# Tuning a minibinder against a gene transfer agent protein

The target was a gene transfer agent family protein from Paracoccaceae.

Target sequence: MANKIKGDVTLTHGGRTYTLRLDMNALADFEGSTGRNALEVFAAERMSITDMRALLHAGLQSRHEGLTLREAGEILQSNMGALGEAIVAAFPEADAGNGAPAEKARR

Starting minibinder: DDWAFIIAIQALLGLASFYLSRYRKNGDEEDKRRVESWAEAAERQIEKLKKRVDPDDEETQRKIRKLEKRLRRIEERVNQ

Folding the sequences together gives this model.
Amino acid sequence: MANKIKGDVTLTHGGRTYTLRLDMNALADFEGSTGRNALEVFAAERMSITDMRALLHAGLQSRHEGLTLREAGEILQSNMGALGEAIVAAFPEADAGNGAPAEKARR
Amino acid sequence: DDWAFIIAIQALLGLASFYLSRYRKNGDEEDKRRVESWAEAAERQIEKLKKRVDPDDEETQRKIRKLEKRLRRIEERVNQ
């Protein structure tokens, strides 16, 4: 049975399962770890790999407290689409719930 | 929470730009599909944001126009 908890993205690395969630706490953790305002960081035309790693690390903290930046980098490398999926999943679901054909087509 | 909306859209476009650069360098079709998928998601969210934002909120309207410009550039480059 697939996990239906909104905003969670499940990913695997090294035979282990991780839960990624980009919520307000993840955003706060990102700002805390980088020392930079998220609006300013993401205003850059292209996201840097350093910021991608930091964002993934922040998104893994709610379920994987103690996971390191280095480990997040390894997970990023083996799950290159995971951040995009998590960002999309973070948008308010009320605006995406009506007749999403792509989800039905992905059986 | 328009602020969170804008951050999420910006992050998605920035991520798409990273993968677009990778696709153009390596020709990885999976990266092209990721860019296309995220560009479509960003477009939908920009449309929803435009419906929520006061037309007289000039600062936010400028941010939306910048997001639209970024999106258009990504779409052009991923197809050429």

Every structure and binding outcome here was predicted by computer, and none was measured in an assay.

## Around the target's 42–47 stretch

The predicted effect of the first swap, R70F, was a large reduction in binding relative to the starting design. From the binder's third helix, R70 had hydrogen-bonded to the backbone of target F42, A44 and E45. A phenylalanine side chain cannot donate such bonds, which probably explains why the variant had no reliable binding position. The starting design remained the incumbent, the best so far and the base for the next design.

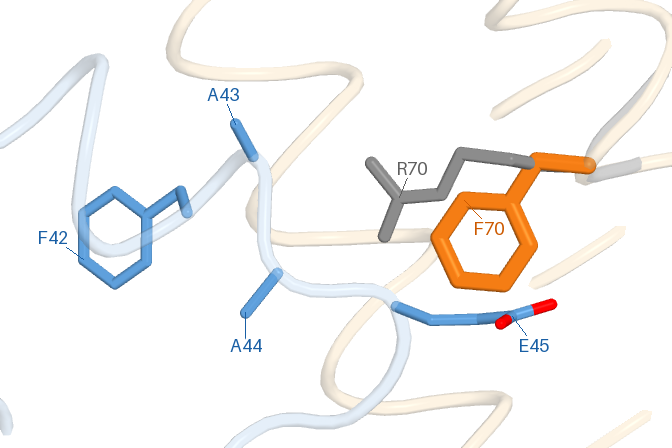
R70F overlaid on the earlier pose near target F42, A43, A44 and E45, with the old side chain gray, the new one orange and target residues blue. Only one of the repeated predictions is pictured each time, with dashes for its possible hydrogen bonds; the text follows the consensus of the predictions, so the two can differ.

In the L13H, S17H and R34L variant, the binder's modelled hold was far weaker. On the first helix, L13 had grazed target E45, while S17 had bonded to that residue's backbone and leaned on target R46. On the second, R34 had rested against target M80 and G81. Histidine may have been too bulky to replace serine, but without a trustworthy complex the cause stayed open.

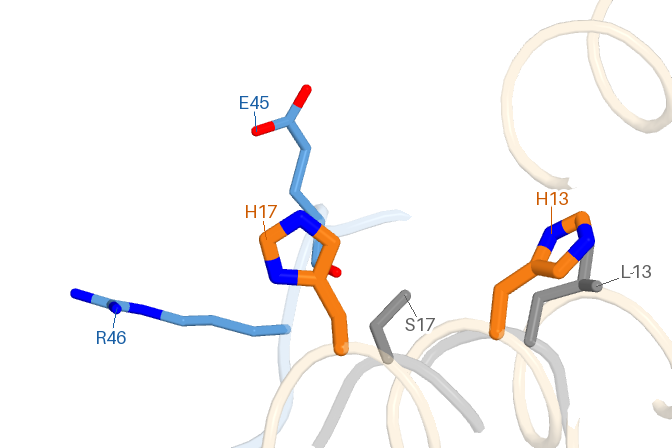
S17H and L13H beside target E45 and R46.

Together, A11N, F18K and R73Y made predicted binding much weaker. Binder A11 had sat against target F42, F18 against target R46 and M52, and R73 had formed a salt bridge with target E45. The swaps put polar groups at nonpolar contacts and removed a charge pair. Any of these could explain why no convincing arrangement emerged.

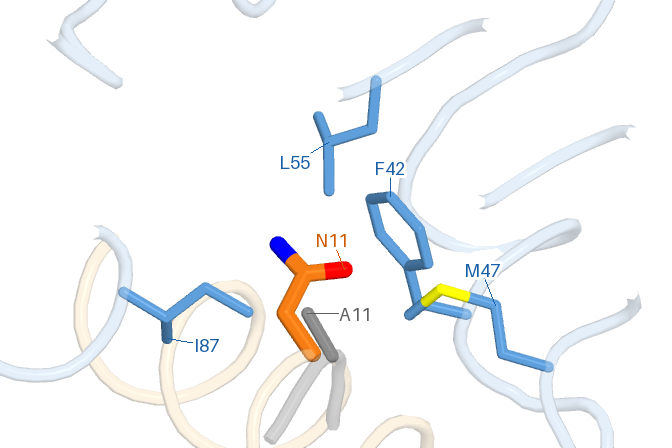
A11N overlaid on the earlier pose among target F42, M47, L55 and I87.

Q10E, F18S and R34K sharply weakened computed binding. Binder Q10 had touched target F42 and hydrogen-bonded to the backbone of target L39. Glutamate lacks glutamine's donor group, and serine at 18 would cover little of the surface that the ring had covered. These were only plausible causes, since the design could not be placed with confidence.

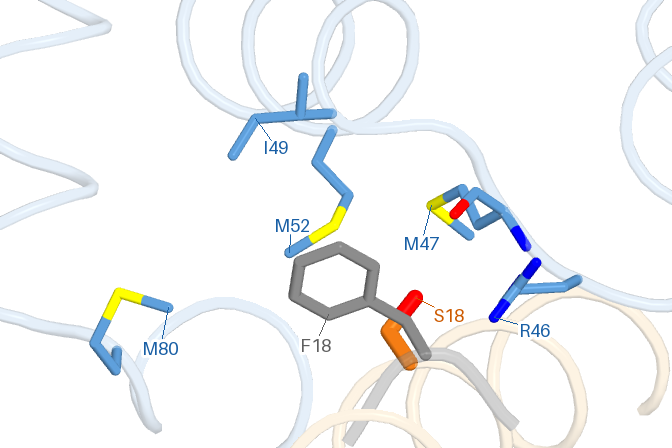
F18S overlaid on the earlier pose near target R46, M47, I49, M52 and M80.

## The nonpolar face around target F42 and M80

The bottom line on A8S, A11L and Q45L was far poorer predicted binding. Binder A8 and Q45 had both lain against target F91, with A11 against target F42. Serine added polarity beside one aromatic ring and leucine at 11 added bulk beside the other. Either might have unseated the first helix, but there was no dependable structure to check.

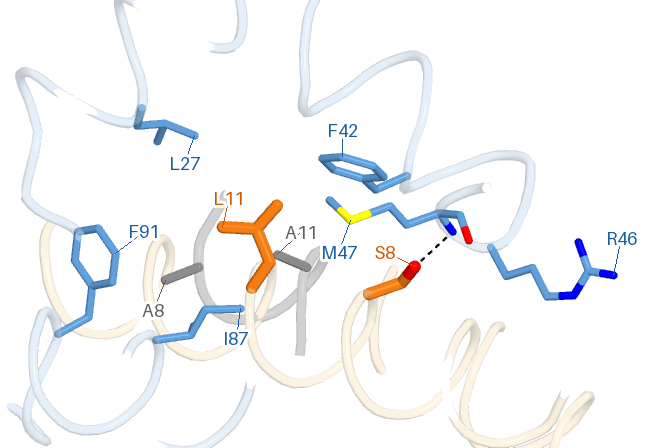
A11L and A8S with target L27, F42, R46, M47, I87 and F91.

The Y19F swap helped predicted binding, and this design became the incumbent. On the first helix, tyrosine had nestled against target M52 and M80 and hydrogen-bonded to the M80 backbone. Phenylalanine gave up the bond but kept the methionine contacts. A buried hydroxyl must shed its water, so perhaps that bond had never repaid its cost in such greasy surroundings.

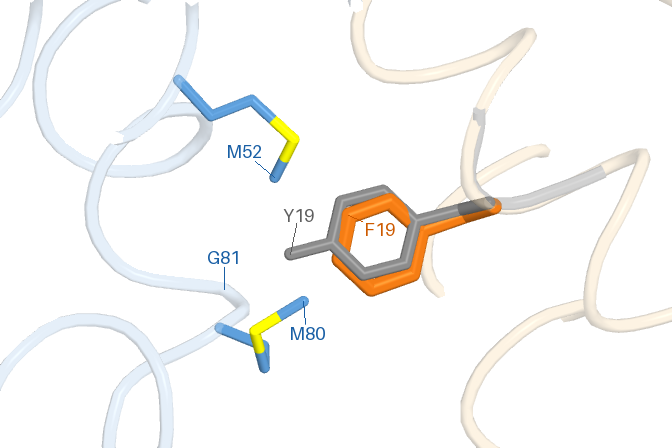
Y19F beside target M52, M80 and G81.

Judged against the new incumbent, the computed effect of A11F, S21I and R44K was a steep drop in binding. Binder F11 reached beyond target F42 to M47, L55 and I87, but binder I9 lost target F91 and binder L15 lost target L83. I21 could not keep serine's hydrogen bond to target R46, and binder position 44 had no lasting contact either way. The large ring may have won its new neighbors by disturbing the rest of the helix.

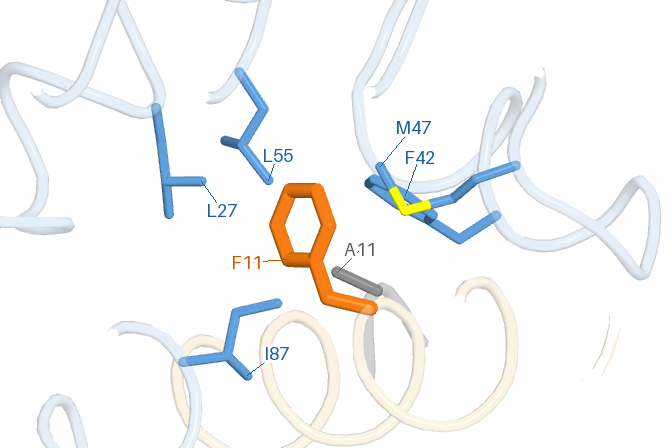
A11F among target L27, F42, M47, L55 and I87.

## Along the binder's first helix

With I6E, S17W and R34N, the binder's expected hold was much weaker. I6 had made no consistent contact, S17 had bonded to the backbone of target E45, and R34 had touched target G81. No credible complex was found. As with histidine earlier, a ring at 17 may have crowded a site suited to serine, though neither swap was tested alone.

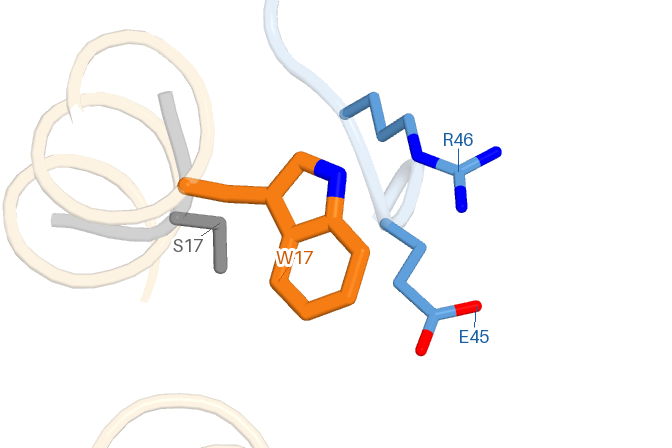
S17W next to target E45 and R46.

D1S, Q10S and K51R made predicted binding stronger, and all three joined Y19F in the incumbent. Binder positions 1 and 51 had no stable target contact before or after. Q10, which by now lacked its bond to target L39, touched target F42, and S10 did too. Binder I6 newly settled against target L39. The shorter side chain at 10 may have let the helix fit more snugly, but the credit belonged to the group.

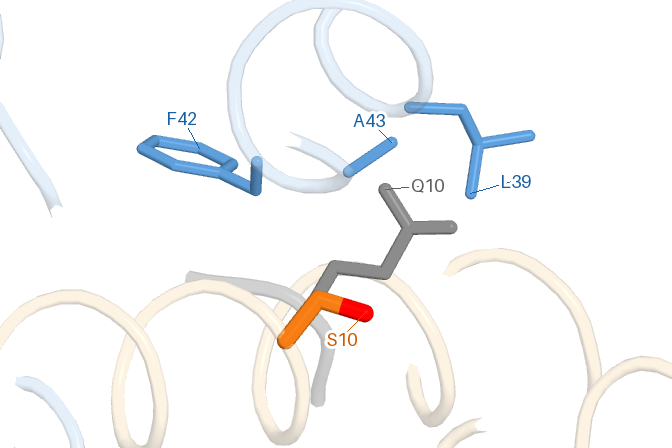
Q10S near target L39, F42 and A43.

## Around target F91

A8I had essentially no effect on modelled binding and was not kept. Binder I8 retained target F91 and also reached A90, while binder W3 lost target M24 and binder L15 lost target M47. There seemed to be room for a larger nonpolar side chain, with the local gain perhaps offset elsewhere.

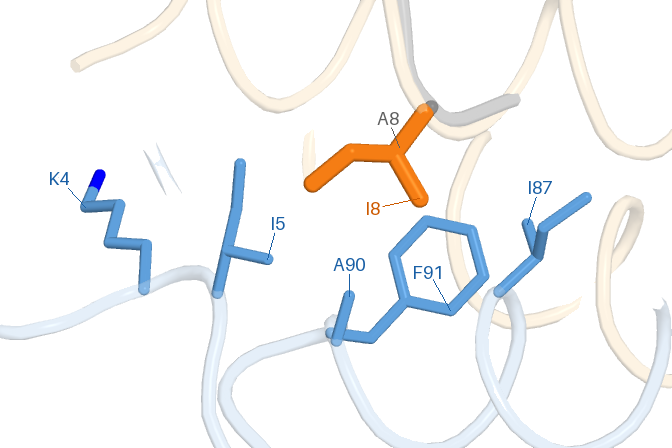
A8I with target K4, I5, I87, A90 and F91.

For D2N, R34L and Q45H, the bottom line was poorer predicted binding. Binder position 2 still had no regular partner, and H45 lay against target F91 as glutamine had. Leucine at 34, however, lost arginine's contact with target G81. That made the shorter reach of L34 a reasonable suspect.

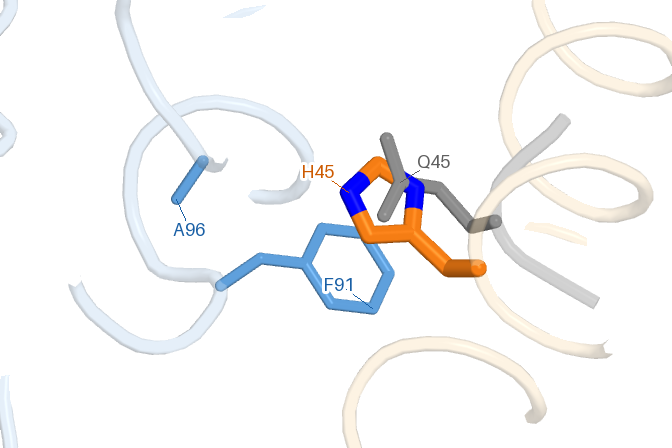
Q45H near target F91 and A96.

The combination of A8I, E40D and Q45H was about neutral for computed binding, so the incumbent stayed. Binder I8 spread across target I87, A90 and F91, H45 kept target F91, and position 40 remained without a steady contact. Binder R73 gained packing against target E45, while L15 again lost target M47. Histidine at 45 was tolerated here, which strengthened the suspicion about R34L in the previous design.

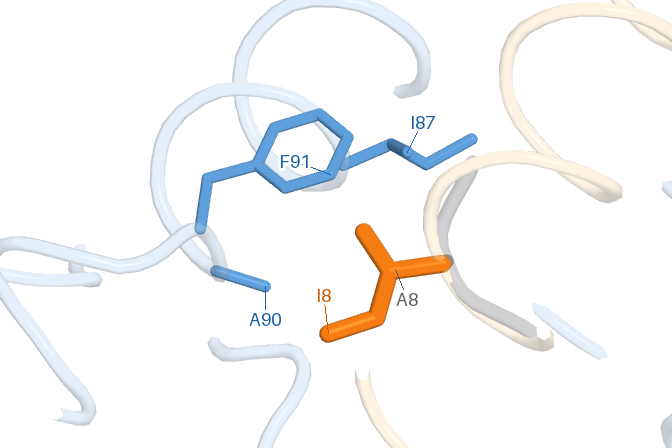
A8I beside target I87, A90 and F91.

## Target R46 and the edges of the interface

The predicted effect of S21A on binding was neutral, and the swap was set aside. Binder S21 had hydrogen-bonded to target R46 and rested against it, whereas alanine only brushed it. That bond apparently contributed little, perhaps because water could satisfy the arginine just as well.

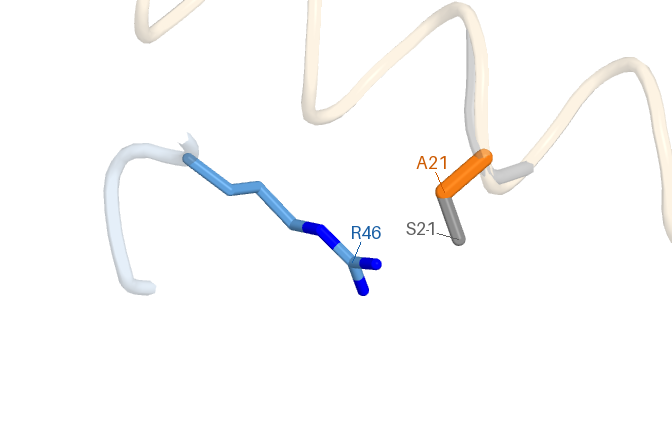
S21A next to target R46.

In the E58H variant, the binder's modelled hold was essentially unchanged, and the incumbent stood. Neither side chain at this third-helix position engaged the target in a sustained way, which probably explains why removing the charge mattered so little.

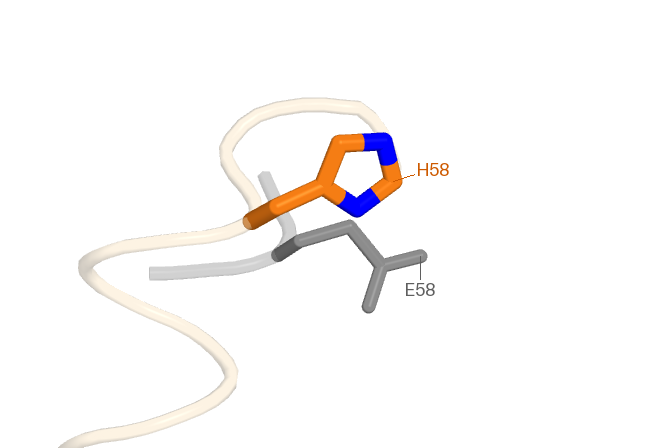
E58H, with no target residue near enough to be drawn.

Combining A8I, S21A and Q45H made predicted binding little different, and none was adopted. Binder I8 again met target I87, A90 and F91, A21 leaned on target R46, and H45 stayed with target F91. As in each design containing A8I, binder L15 lost target M47. Stacking tolerated swaps did not add up to a gain.

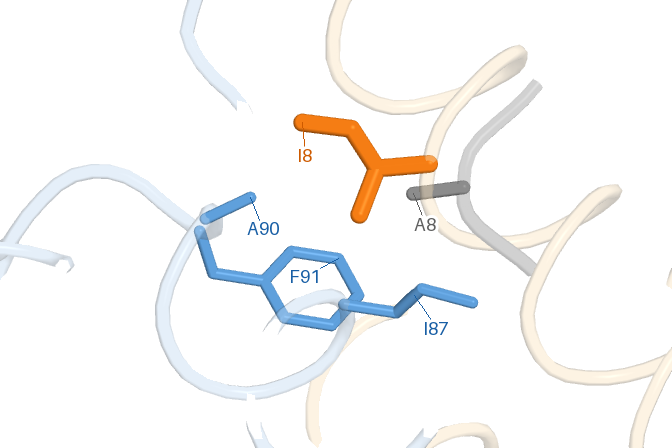
A8I alongside target I87, A90 and F91.

## The backbone of the target's 44–47 loop

I6T, S21D and R70Q greatly weakened computed binding. Binder D21 formed a salt bridge with target R46, but T6 let go of target L39. Q70 merely skimmed target E45, without arginine's bonds to the backbone of target F42, A44 and E45. Given the result of R70F alone, losing the arginine was the likeliest cause, and the new charge pair did not rescue the design.

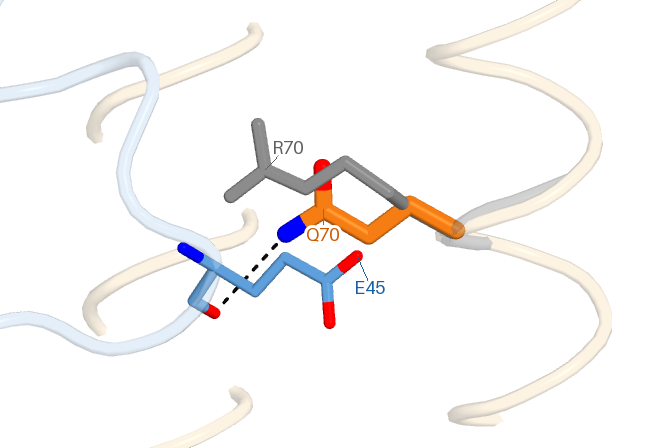
R70Q near target E45, with the old binder overlaid on the new pose.

The verdict on I9A, G14L and Q45M was poorer predicted binding. Binder A9 no longer reached target F91, although M45 kept that contact. G14 had shared a backbone-to-backbone hydrogen bond with target M47, which L14 traded for packing against target F42, R46 and M47.

Elsewhere, binder A4, L12 and K48 picked up target F91, G84 and E93, respectively. Binder W3 lost target M24, I7 lost target A38, and S17 lost its bond to the target E45 backbone. Glycine, having no side chain, may have allowed a close approach to the loop that leucine blocked, though the swap was never isolated.

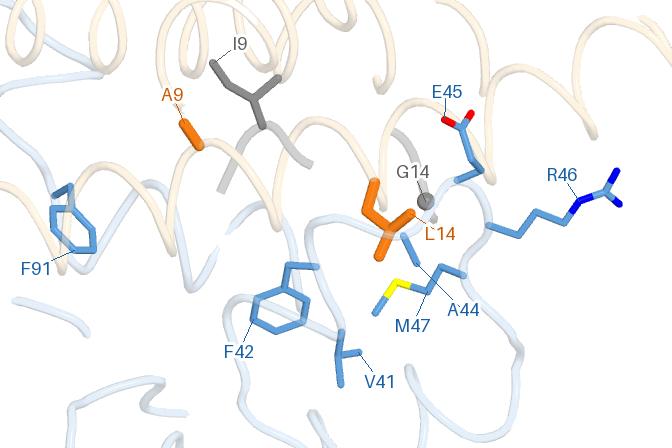
G14L and I9A with target V41, F42, A44, E45, R46, M47 and F91.

## The interface as a whole

The best design overall carried D1S, Q10S, Y19F and K51R, and was predicted to bind far better than the start, with a confidently modelled interface.

Final sequence: SDWAFIIAISALLGLASFFLSRYRKNGDEEDKRRVESWAEAAERQIEKLKRRVDPDDEETQRKIRKLEKRLRRIEERVNQ

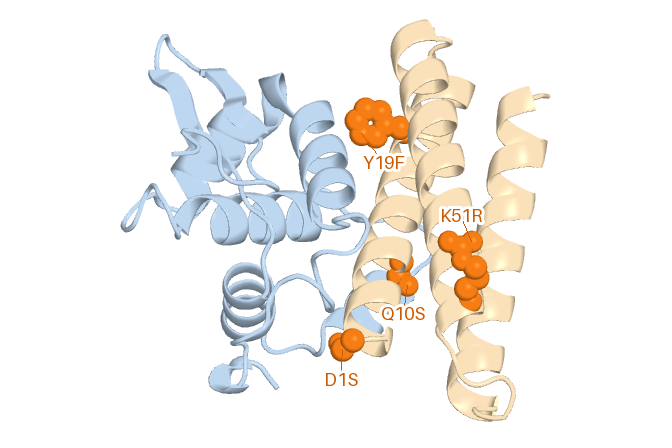
The whole final complex, with the target pale blue, the binder pale orange and side chains that differ from the start as orange spheres.

The predictions favored a first helix with a broad nonpolar face. Binder W3, I6 and I7 covered the target's M24, L27, A38, L39 and F42 patch. F5, A8 and I9 gathered around target F91, and L12 met target I87 and V88. L15, F18 and F19 covered the methionine-rich area around target M47, M52 and M80, with phenylalanine preferred to tyrosine at 19. From the second helix, R34 touched target G81, W38 lay over target G81 and G84, and Q45 flanked target F91.

Near target F42 and the following loop, the predictions favored small binder residues: serine at 10 and 17, alanine at 11 and glycine at 14, although this evidence came from combined swaps. Arginine at 70, bonding to the target backbone, had more direct support, and nearby R73 paired with target E45. Binder positions 8, 21 and 58 accepted isoleucine, alanine and histidine, respectively, without benefit.

The computed results argued against replacing binder R70 and, more tentatively, against adding bulk at 11, 14 or 17, making 18 polar, or shortening R34. They favored keeping the hydrogen bonds to the target loop's backbone over adding contacts with larger side chains.